# Designing a nanobody against ribosomal silencing factor RsfS

Target, RsfS from Chloroflexota (possibly a single domain of the protein): MNKLENSNSLDLSRRIVDIASDQKADDILLLDVRSQIYYTDFLVFFSMDTDRQINAVVRDIESQLKANGNTLYTKEGLAENGWVVMDFFDVIVHIFKPEVREIYQLEKFFEFGTELVRMI

Starting binder, a nanobody (VHH) of 120 residues: QVQLQESGGGLVQAGGSLRLSCAASGSTSSILYMGWYRQAPGKEREQVAGISDDGVTGYADSVKGRFTISRDNDTVYLQMNSLKPEDTAVYYCAALVPPGGSIAMTIPYWGQGTQVTVSS

Here is the predicted structure of the unmutated complex.
């Protein structure tokens, strides 16, 4: 059984959710995946409609987290392709255009993970 | 790239057993997770069982005790015992694969599906 405990990575993931929500992201999902996979603790998924919105939220997340001492390890993908990933080690952020999110349905791979946040 | 091929579906009477196989080919050395999903007519696709590359397994509540997932290198199996009519569905094999050298952006691959029909 996973217990939800206070941790730096959980706090980081919740801050990312707050940033995405403030930027009016759609379908925000935070999953605790520690019981299912080994390479990260939390996954954050959300949708943005345009390249500009994706690029803006990526800059905002990176800037705010860097100011708080959380350095982005890698960033992959392009807004124009509708999928960008930000890797903060213990938290991985998936940013999709809605149509690309529906094609991949990536979060359904992690159905056995624990859903901590769901915002429509 | 990864290609997935399911086999082992068919028609079986309630209470019977089937064993599904899914062979992965291509660039399979980095597969992080394989799973079985199913979709019955008029329903959303649901996760049935999964296995990570370190051997951790998970099951939907509806199949616990009846289904067993296992993995031998690049092949995943689903042993389905005590089958019920509500298990009737198309069963899909799926794999989660990072492209290149990063585990952050992982690509979901889906098989074509195999029909399982359980008659009463």
């Amino acid at each position: 059984m996973n217990k939800l405990e206070n941790s730096n990575s959980l706090d980081l993931s919740r801050r990312i959710v707050d940033i995405a929500s403030d930027q009016k992201a759609d379908d925000i999902l935070l999953l605790d995946v520690r019981s299912q996979i080994y390479y990260t603790d939390f996954l954050v998924f959300f949708s943005m409609d345009t390249d500009r919105q994706i690029n803006a939220v990526v800059r905002d997340i990176e800037s705010q987290l860097k100011a708080n001492g959380n350095t982005l390890y890698t960033k992959e993908g392009l807004a124009e392709n509708g999928w960008v990933v930000m890797d903060f080690f213990d938290v991985i952020v998936h940013i999709f255009k809605p149509e690309v999110r529906e094609i991949y349905q990536l979060e359904k791979f992690f159905e056995f993970g624990t859903e901590l946040v769901r915002m429509i | 790239q990864v290609q997935l091929q399911e086999s082992g579906g068919g028609l079986v009477q309630a209470g019977g057993s089937l064993r599904l196989s899914c062979a992965a080919s291509g660039s399979t050395s980095s597969i992080l997770y394989m799973g079985w999903y199913r979709q019955a007519p008029g329903k959303e696709r649901e996760q049935v069982a999964g296995i990570s590359d370190d051997g951790v397994t998970g099951y939907a509540d509806s199949v616990k005790g009846r289904f067993t997932i296992s993995r031998d290198n690049d092949t995943v199996y689903l042993q389905m015992n005590s089958l019920k009519p509500e298990d009737t569905a198309v069963y899909y094999c799926a794999a989660l694969v990072p492209p290149g050298g990063s585990i952050a952006m992982t690509i979901p691959y889906w098989g074509q599906g195999t029909q399982v029909t359980v008659s009463s």

Residues are numbered sequentially along each chain, not by an antibody scheme. All structures and binding outcomes described here are predictions, with no affinity measurements behind them.

## The site

The site on the target combined a loop running from R34 to Y39, strand residues including E76, W83, V85 and I92, and a largely aromatic stretch from Y104 to F112.

In the starting model, the nanobody's CDR1 and CDR2 met the loop, with binder Y33 hydrogen bonded to target Q36 and binder D53 to target Y38. CDR3 lay across the strands. Binder Y37, A94, L96, P108 and W110 gathered around target F109, while framework residue Q47 hydrogen bonded to the nearby target backbone.

Each trial was built on, and compared with, the best design up to that point, called the reference.

## Trial 1: V56R + G100R

Together, V56R in CDR2 and G100R in CDR3 were predicted to boost binding. Binder V56 had only grazed target S35, whereas the longer arginine packed against target Y38 and hydrogen bonded to the backbone of target R34 and I37. Arginine suits an exposed loop because its tip can donate hydrogen bonds to carbonyls while its stem lies against a ring.

Binder position 100 made no lasting contact as either glycine or arginine, and binder Q47 lost its bond to the target F109 backbone. The contacts pointed to R56, although this trial could not separate the replacements. Both entered the reference.

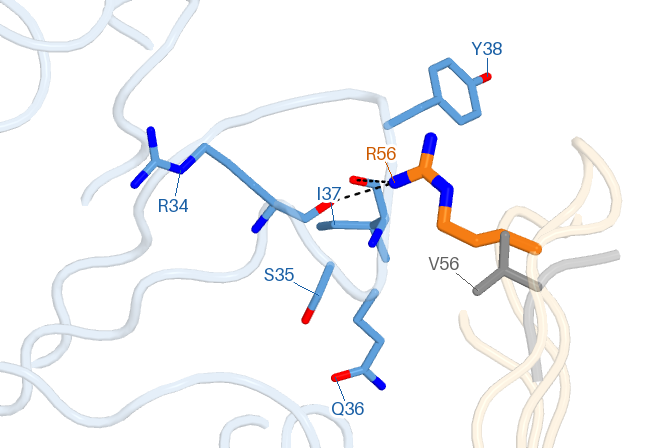
Binder V56R beside target R34, S35, Q36, I37 and Y38, with the old side chain in gray, the new one in orange and target residues in blue. Each close-up shows one of several predicted models, with close polar atoms joined by dashes; a bond that most other predictions lack is treated as absent in the text.

## Trial 2: D54N

D54N in CDR2 left predicted binding about the same. The aspartate had rested against target Y38, but the neutral asparagine found no stable partner. Binder Y33 and R56 lost some contact with the target loop, while the backbone of binder M105 gained a hydrogen bond to target E76. These shifts may have offset one another. The reference kept D54.

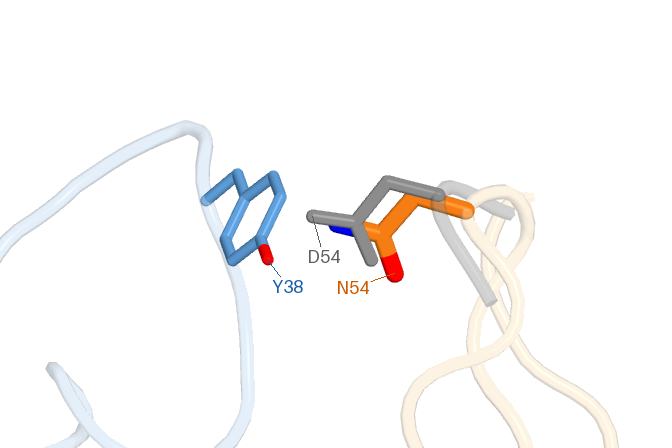
Binder D54N with target Y38.

## Trial 3: A95I + L96F

The CDR3 pair A95I + L96F was predicted to diminish binding sharply. In the reference, binder A95 had brushed target F109 and binder L96 had packed against target F109 and F110. The variant could not be placed on the target with confidence, so there were no new contacts to interpret. Enlarging neighboring residues may have crowded this region, but neither could be blamed individually. Both replacements were dropped.

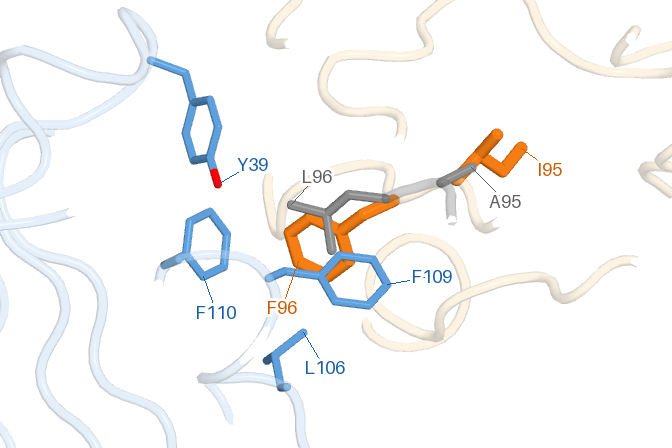
Binder A95I + L96F near target Y39, L106, F109 and F110.

## Trial 4: D53V

Replacing the CDR2 aspartate with valine, D53V, was expected to help. Binder D53 had both packed against and hydrogen bonded to target Y38, and valine retained only the packing. A carboxylate is costly to remove from water, so a small nonpolar group may have been a better neighbor for the ring even without the bond. V53 was carried forward.

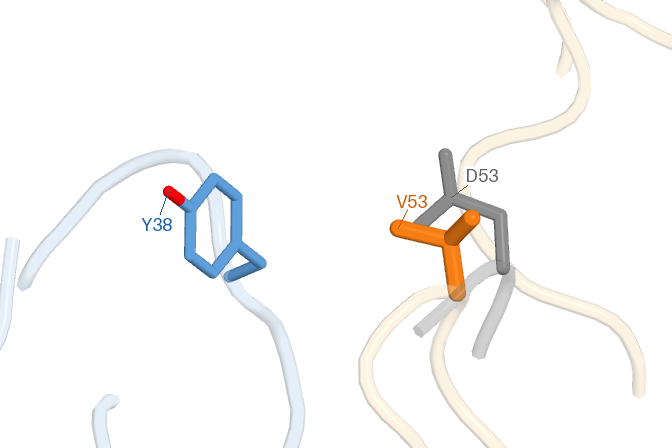
Binder D53V with target Y38.

## Trial 5: T106W

A boost in binding was predicted for T106W in CDR3. The threonine had made only glancing contact with target Y39, W83 and L106. Tryptophan packed against target I37, Y39, L43, I92 and F110, suggesting that its broad ring filled a hydrophobic hollow that threonine had left mostly empty.

Elsewhere, binder L96 reached target L106, and binder Y37 and Q47 formed hydrogen bonds to the backbone of target K108 and F109, respectively. Binder Y33 stopped packing against target Q36. The W106 design became the reference.

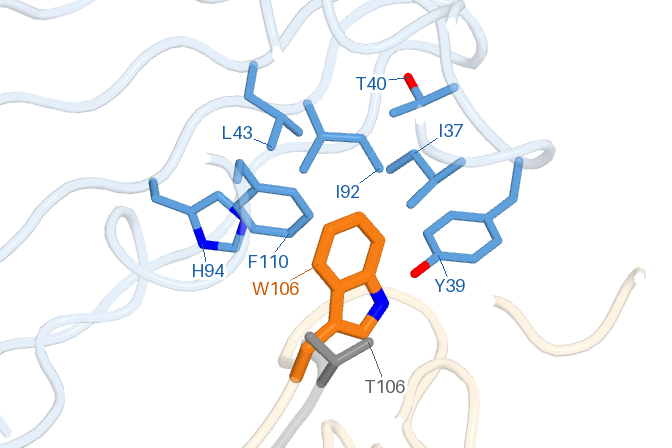
Binder T106W among target I37, Y39, T40, L43, I92, H94 and F110.

## Trial 6: R56L

R56L made little difference to predicted binding. Leucine could not reproduce the arginine's hydrogen bond to the target R34 backbone, but it kept the packing on target Q36 and Y38 and added I37. Binder A104 lost contact with target I92. Nonpolar packing apparently could substitute for what arginine offered here, so positive charge did not seem essential. R56 stayed.

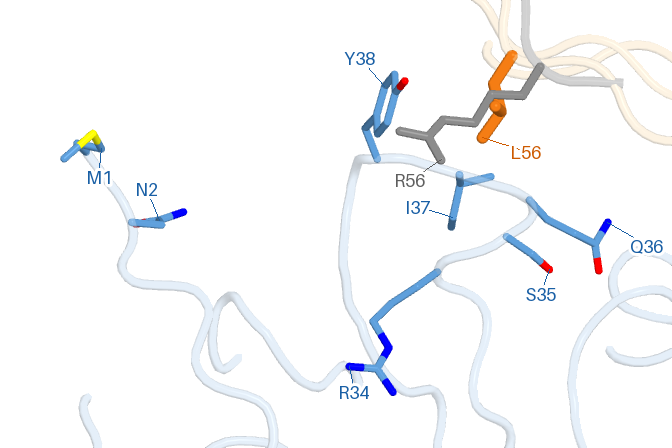
Binder R56L beside target R34, S35, Q36, I37 and Y38.

## Trial 7: L96I

L96I was expected to hurt badly. Isoleucine still packed against target F109 and F110 but no longer reached target L106. Binder Y37, Q47 and S102 lost hydrogen bonds to target K108, F109 and E76, respectively, and new contacts from binder Y33 and R100 to the target loop did not compensate.

Isoleucine has the same volume as leucine but branches closer to the backbone. The result suggested that shape mattered at this position beyond hydrophobicity alone, and the reference retained L96.

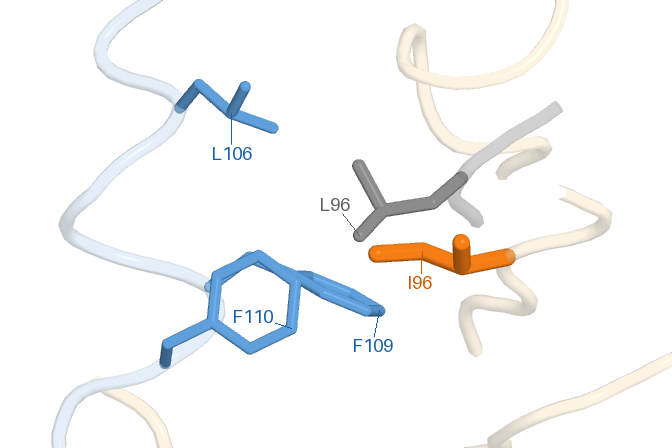
Binder L96I against target L106, F109 and F110.

## Trial 8: L32I

With L32I in CDR1, predicted binding was essentially unchanged. Both side chains packed against target Y39, and no other contacts shifted. The exchange that had been so costly at binder position 96 was tolerated here, probably because resting against a loop tyrosine demanded a less exact fit. L32 remained in the reference.

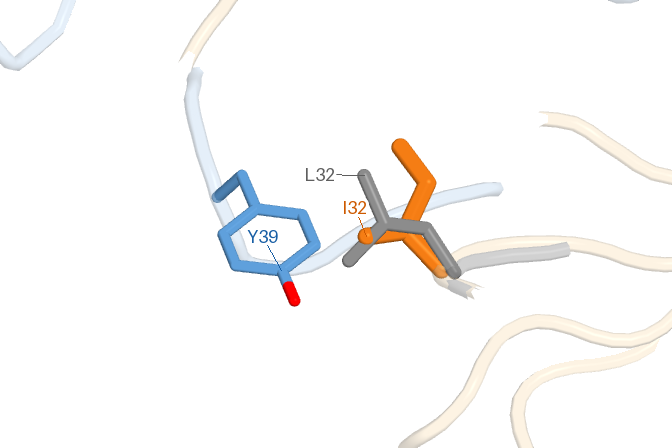
Binder L32I with target Y39.

## Trial 9: S52T

A large loss of binding was predicted for S52T in CDR2. The serine had lain at the edge of contact with target Q36, while threonine packed against target I37 and Y39. That local gain came with losses farther away: binder W106 left target L43, binder L96 left target L106, and binder Y37 lost its bond to the target K108 backbone. The added methyl group may have shifted how the whole nanobody sat. The replacement was discarded.

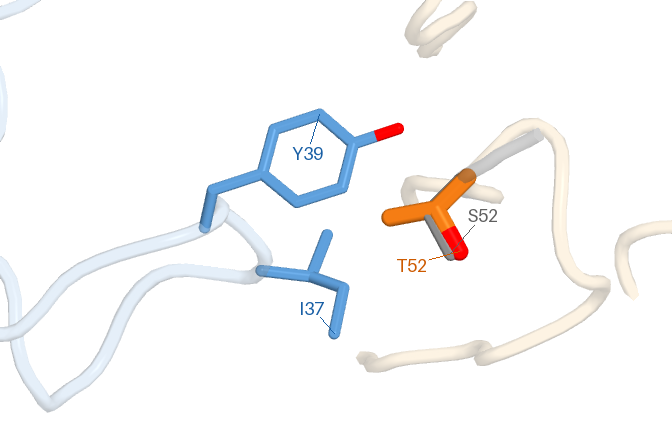
Binder S52T near target I37 and Y39, with the old binder laid onto the new pose.

## Trial 10: G50N + S52R

Combining G50N and S52R in CDR2 was also predicted to diminish binding greatly. Each enlarged residue turned a marginal contact into a closer one, with binder N50 packing on target F112 and binder R52 packing on and hydrogen bonding to target Q36.

Binder Q47, however, lost its hydrogen bonds with target F109 and E111. It bonded to the target K108 backbone instead, and binder R56 gained a bond to the target S35 backbone. The extra bulk may have displaced the framework from its seat, though the role of each replacement was unresolved. Neither was kept.

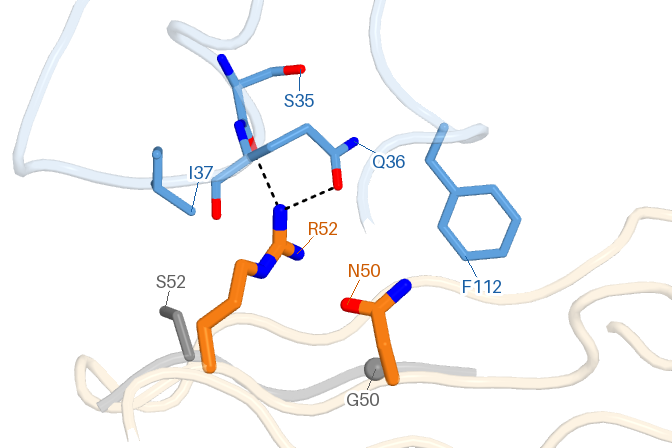
Binder G50N + S52R near target S35, Q36, I37 and F112.

## Trial 11: R56V

The reversion R56V was expected to hurt. Valine merely skimmed target S35 and Q36, giving up the arginine's packing on target Y38 and its bond to the target R34 backbone. Binder Y37 and A104 also lost contacts, although binder I103 gained one with target T74. Because binder R100 was still present, this trial showed that R56 had a predicted benefit of its own. The reference kept the arginine.

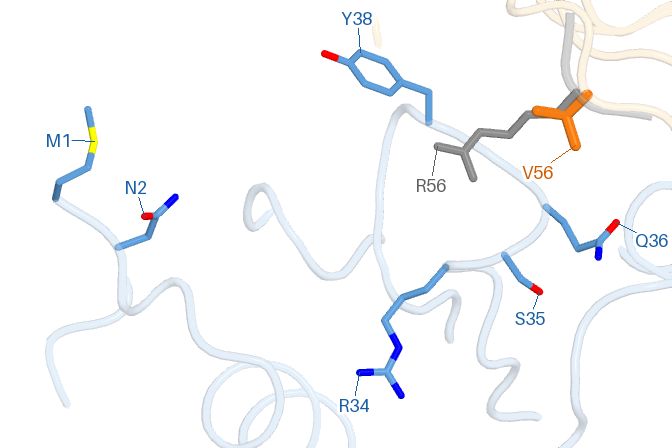
Binder R56V beside target R34, S35, Q36 and Y38.

## Trial 12: R56D

Reversing the charge with R56D was predicted to diminish binding. Aspartate packed only against target I37 and could not donate a hydrogen bond to a backbone carbonyl as arginine could. Binder Y37, L96 and W106 lost contacts with target K108, L106 and I37, respectively. Either the shorter reach or the negative charge could have been responsible, and D56 was not adopted.

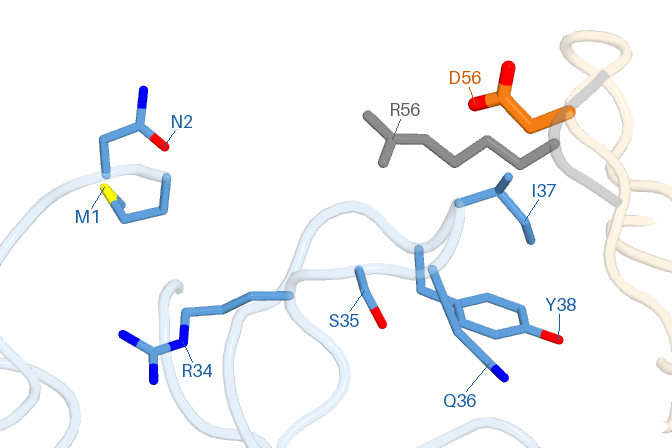
Binder R56D beside target R34, S35, Q36, I37 and Y38.

## Trial 13: R56N

R56N, too, was expected to hurt. Asparagine packed on target Q36 and hydrogen bonded to its backbone, but missed target Y38. The distant losses seen with aspartate recurred, despite new contacts from binder Y33 to target I37 and from binder Y37 to target F109.

Negative charge alone therefore could not explain the pattern at binder position 56. Arginine and leucine both packed on target Y38, whereas valine, aspartate and asparagine did not, which suggested that reaching this ring was what counted. R56 was retained.

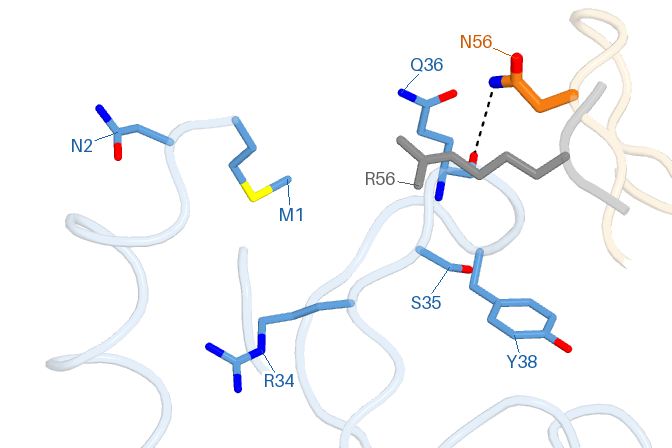
Binder R56N beside target R34, S35, Q36 and Y38.

## Trial 14: L96Y

For L96Y, the prediction was a steep drop in binding. Like isoleucine, tyrosine kept contact with target F109 and F110 but lost target L106. Binder S102 lost its bond to target E76, binder I103 left target Y73, and the hydrogen bond from binder Y37 moved from target K108 to F109. New contacts, including a salt bridge between binder R100 and target D87, did not offset this. The space seemed to suit leucine's outline better than either a ring or an early branch, and L96 stayed.

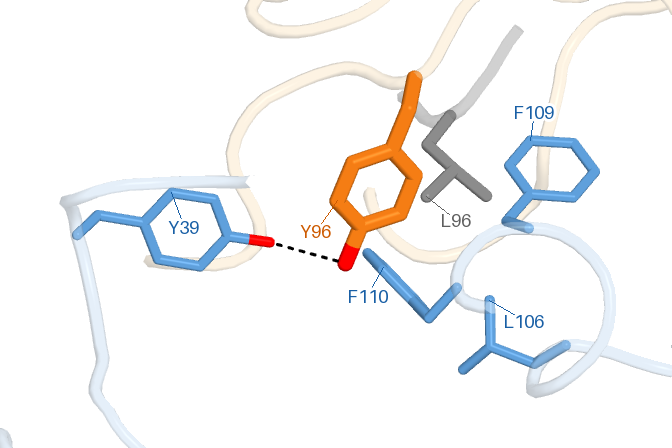
Binder L96Y near target Y39, L106, F109 and F110.

## Trial 15: Y33L

Y33L in CDR1 was predicted to boost binding. The tyrosine had hydrogen bonded to target Q36 and packed on target F109, while leucine only lightly touched target F109 and F110. Binder L32 moved from target Y39 to I37, binder W106 lost target I37, and binder Q47 lost its bond to the target F109 backbone.

These contacts did not explain the gain. One possibility was that the smaller side chain let CDR2 settle against the loop, since binder S52 now hydrogen bonded to the target Q36 backbone and packed on target I37. L33 joined the reference.

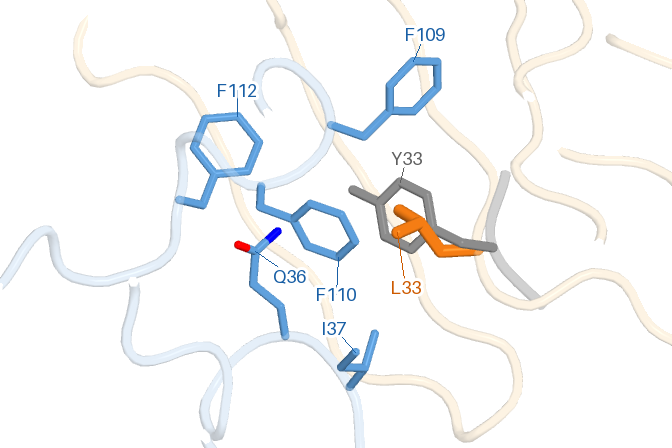
Binder Y33L near target Q36, I37, F109, F110 and F112.

## Trial 16: I107V

I107V in CDR3 was expected neither to help nor to hurt appreciably. Valine, shorter by one carbon, preserved the packing against target W83, and binder Q47 gained contact with target F109. The extra carbon of isoleucine apparently contributed little. With no clear advantage to changing it, I107 remained.

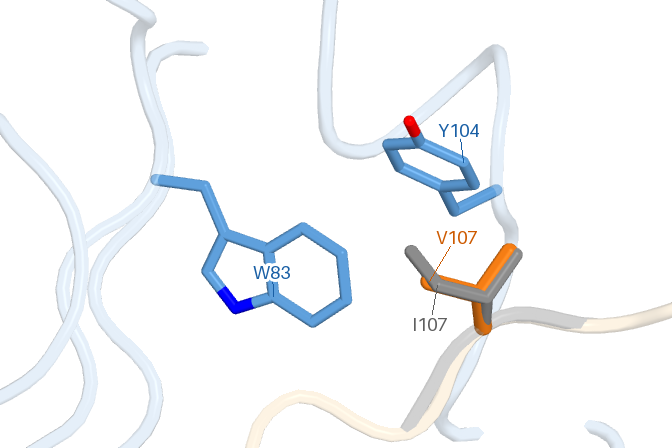
Binder I107V near target W83 and Y104.

## Trial 17: G58L

Adding a side chain in CDR2 through G58L was predicted to diminish binding. Glycine had scarcely met target F112, whereas leucine packed against both target F112 and Q36. At the same time, binder S52 and R56 lost their packing on target I37. The leucine may have acted as a wedge between CDR2 and the target loop, so G58 was kept.

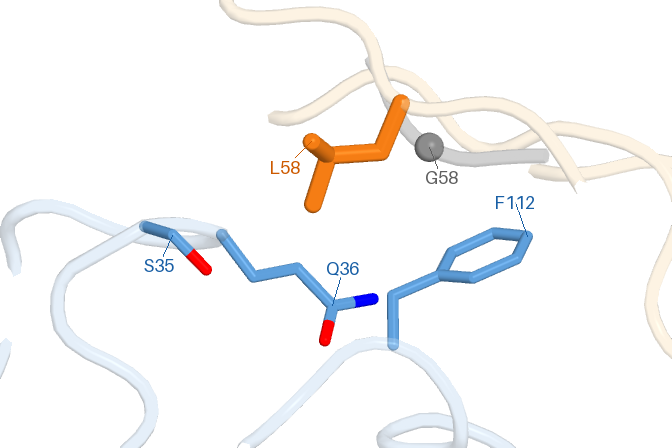
Binder G58L near target S35, Q36 and F112.

## Trial 18: S52K

S52K was expected to hurt severely. Lysine preserved the serine's bond to the target Q36 backbone and its packing on target I37, and added a bond to the target S35 backbone and packing on Q36. Binder E44 also gained a salt bridge with target K108.

Its neighbors in the binder were disturbed, however: L32 moved from target I37 to Y39, D54 left target Y38, and R56 lost its bond to target R34. Every variant with a larger residue at binder position 52 had fared much worse, suggesting that there was little room to spare. The reference kept S52.

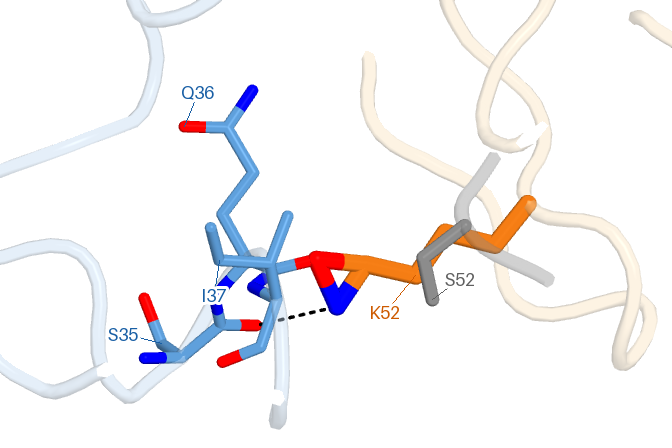
Binder S52K beside target S35, Q36 and I37.

## The final design

The best design was the one from trial 15, carrying Y33L + D53V + V56R + G100R + T106W. It was predicted to bind far better than the starting nanobody, and its interface was modelled with confidence. Binder L33, V53 and R100 made no steady target contacts in this final model, and the contribution of G100R was never isolated.

Final sequence: QVQLQESGGGLVQAGGSLRLSCAASGSTSSILLMGWYRQAPGKEREQVAGISVDGRTGYADSVKGRFTISRDNDTVYLQMNSLKPEDTAVYYCAALVPPRGSIAMWIPYWGQGTQVTVSS

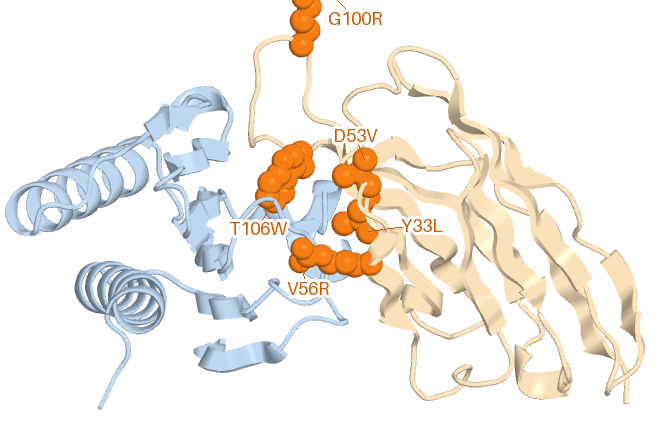
The whole final complex, with the target in pale blue, the binder in pale orange and side chains that differ from the start shown as orange spheres.

## What this target wants from a binder

The predictions favored an interface built on closely fitted hydrophobic side chains. Binder position 106 benefited from tryptophan, which in the final model lay among target Y39, L43, I92, H94 and F110. Position 96 called for leucine against target L106, F109 and F110. Binder Y37, A94, P108 and W110 surrounded target F109, M105 covered target W83 and V85, and S102 and Q47 hydrogen bonded to target E76 and E111, although none of these was varied.

Along the target loop, the predictions favored arginine or leucine at binder position 56, able to reach target Y38, together with valine over aspartate at 53 and leucine over tyrosine at 33. Binder positions 32, 54 and 107 tolerated conservative replacements.

They disfavored isoleucine or aromatic rings at binder position 96, the shorter side chains tried at 56, and added bulk at S52 or G58. New hydrogen bonds and salt bridges did not by themselves signal better predicted binding, and a larger side chain was favored only where the surrounding interface could accommodate it.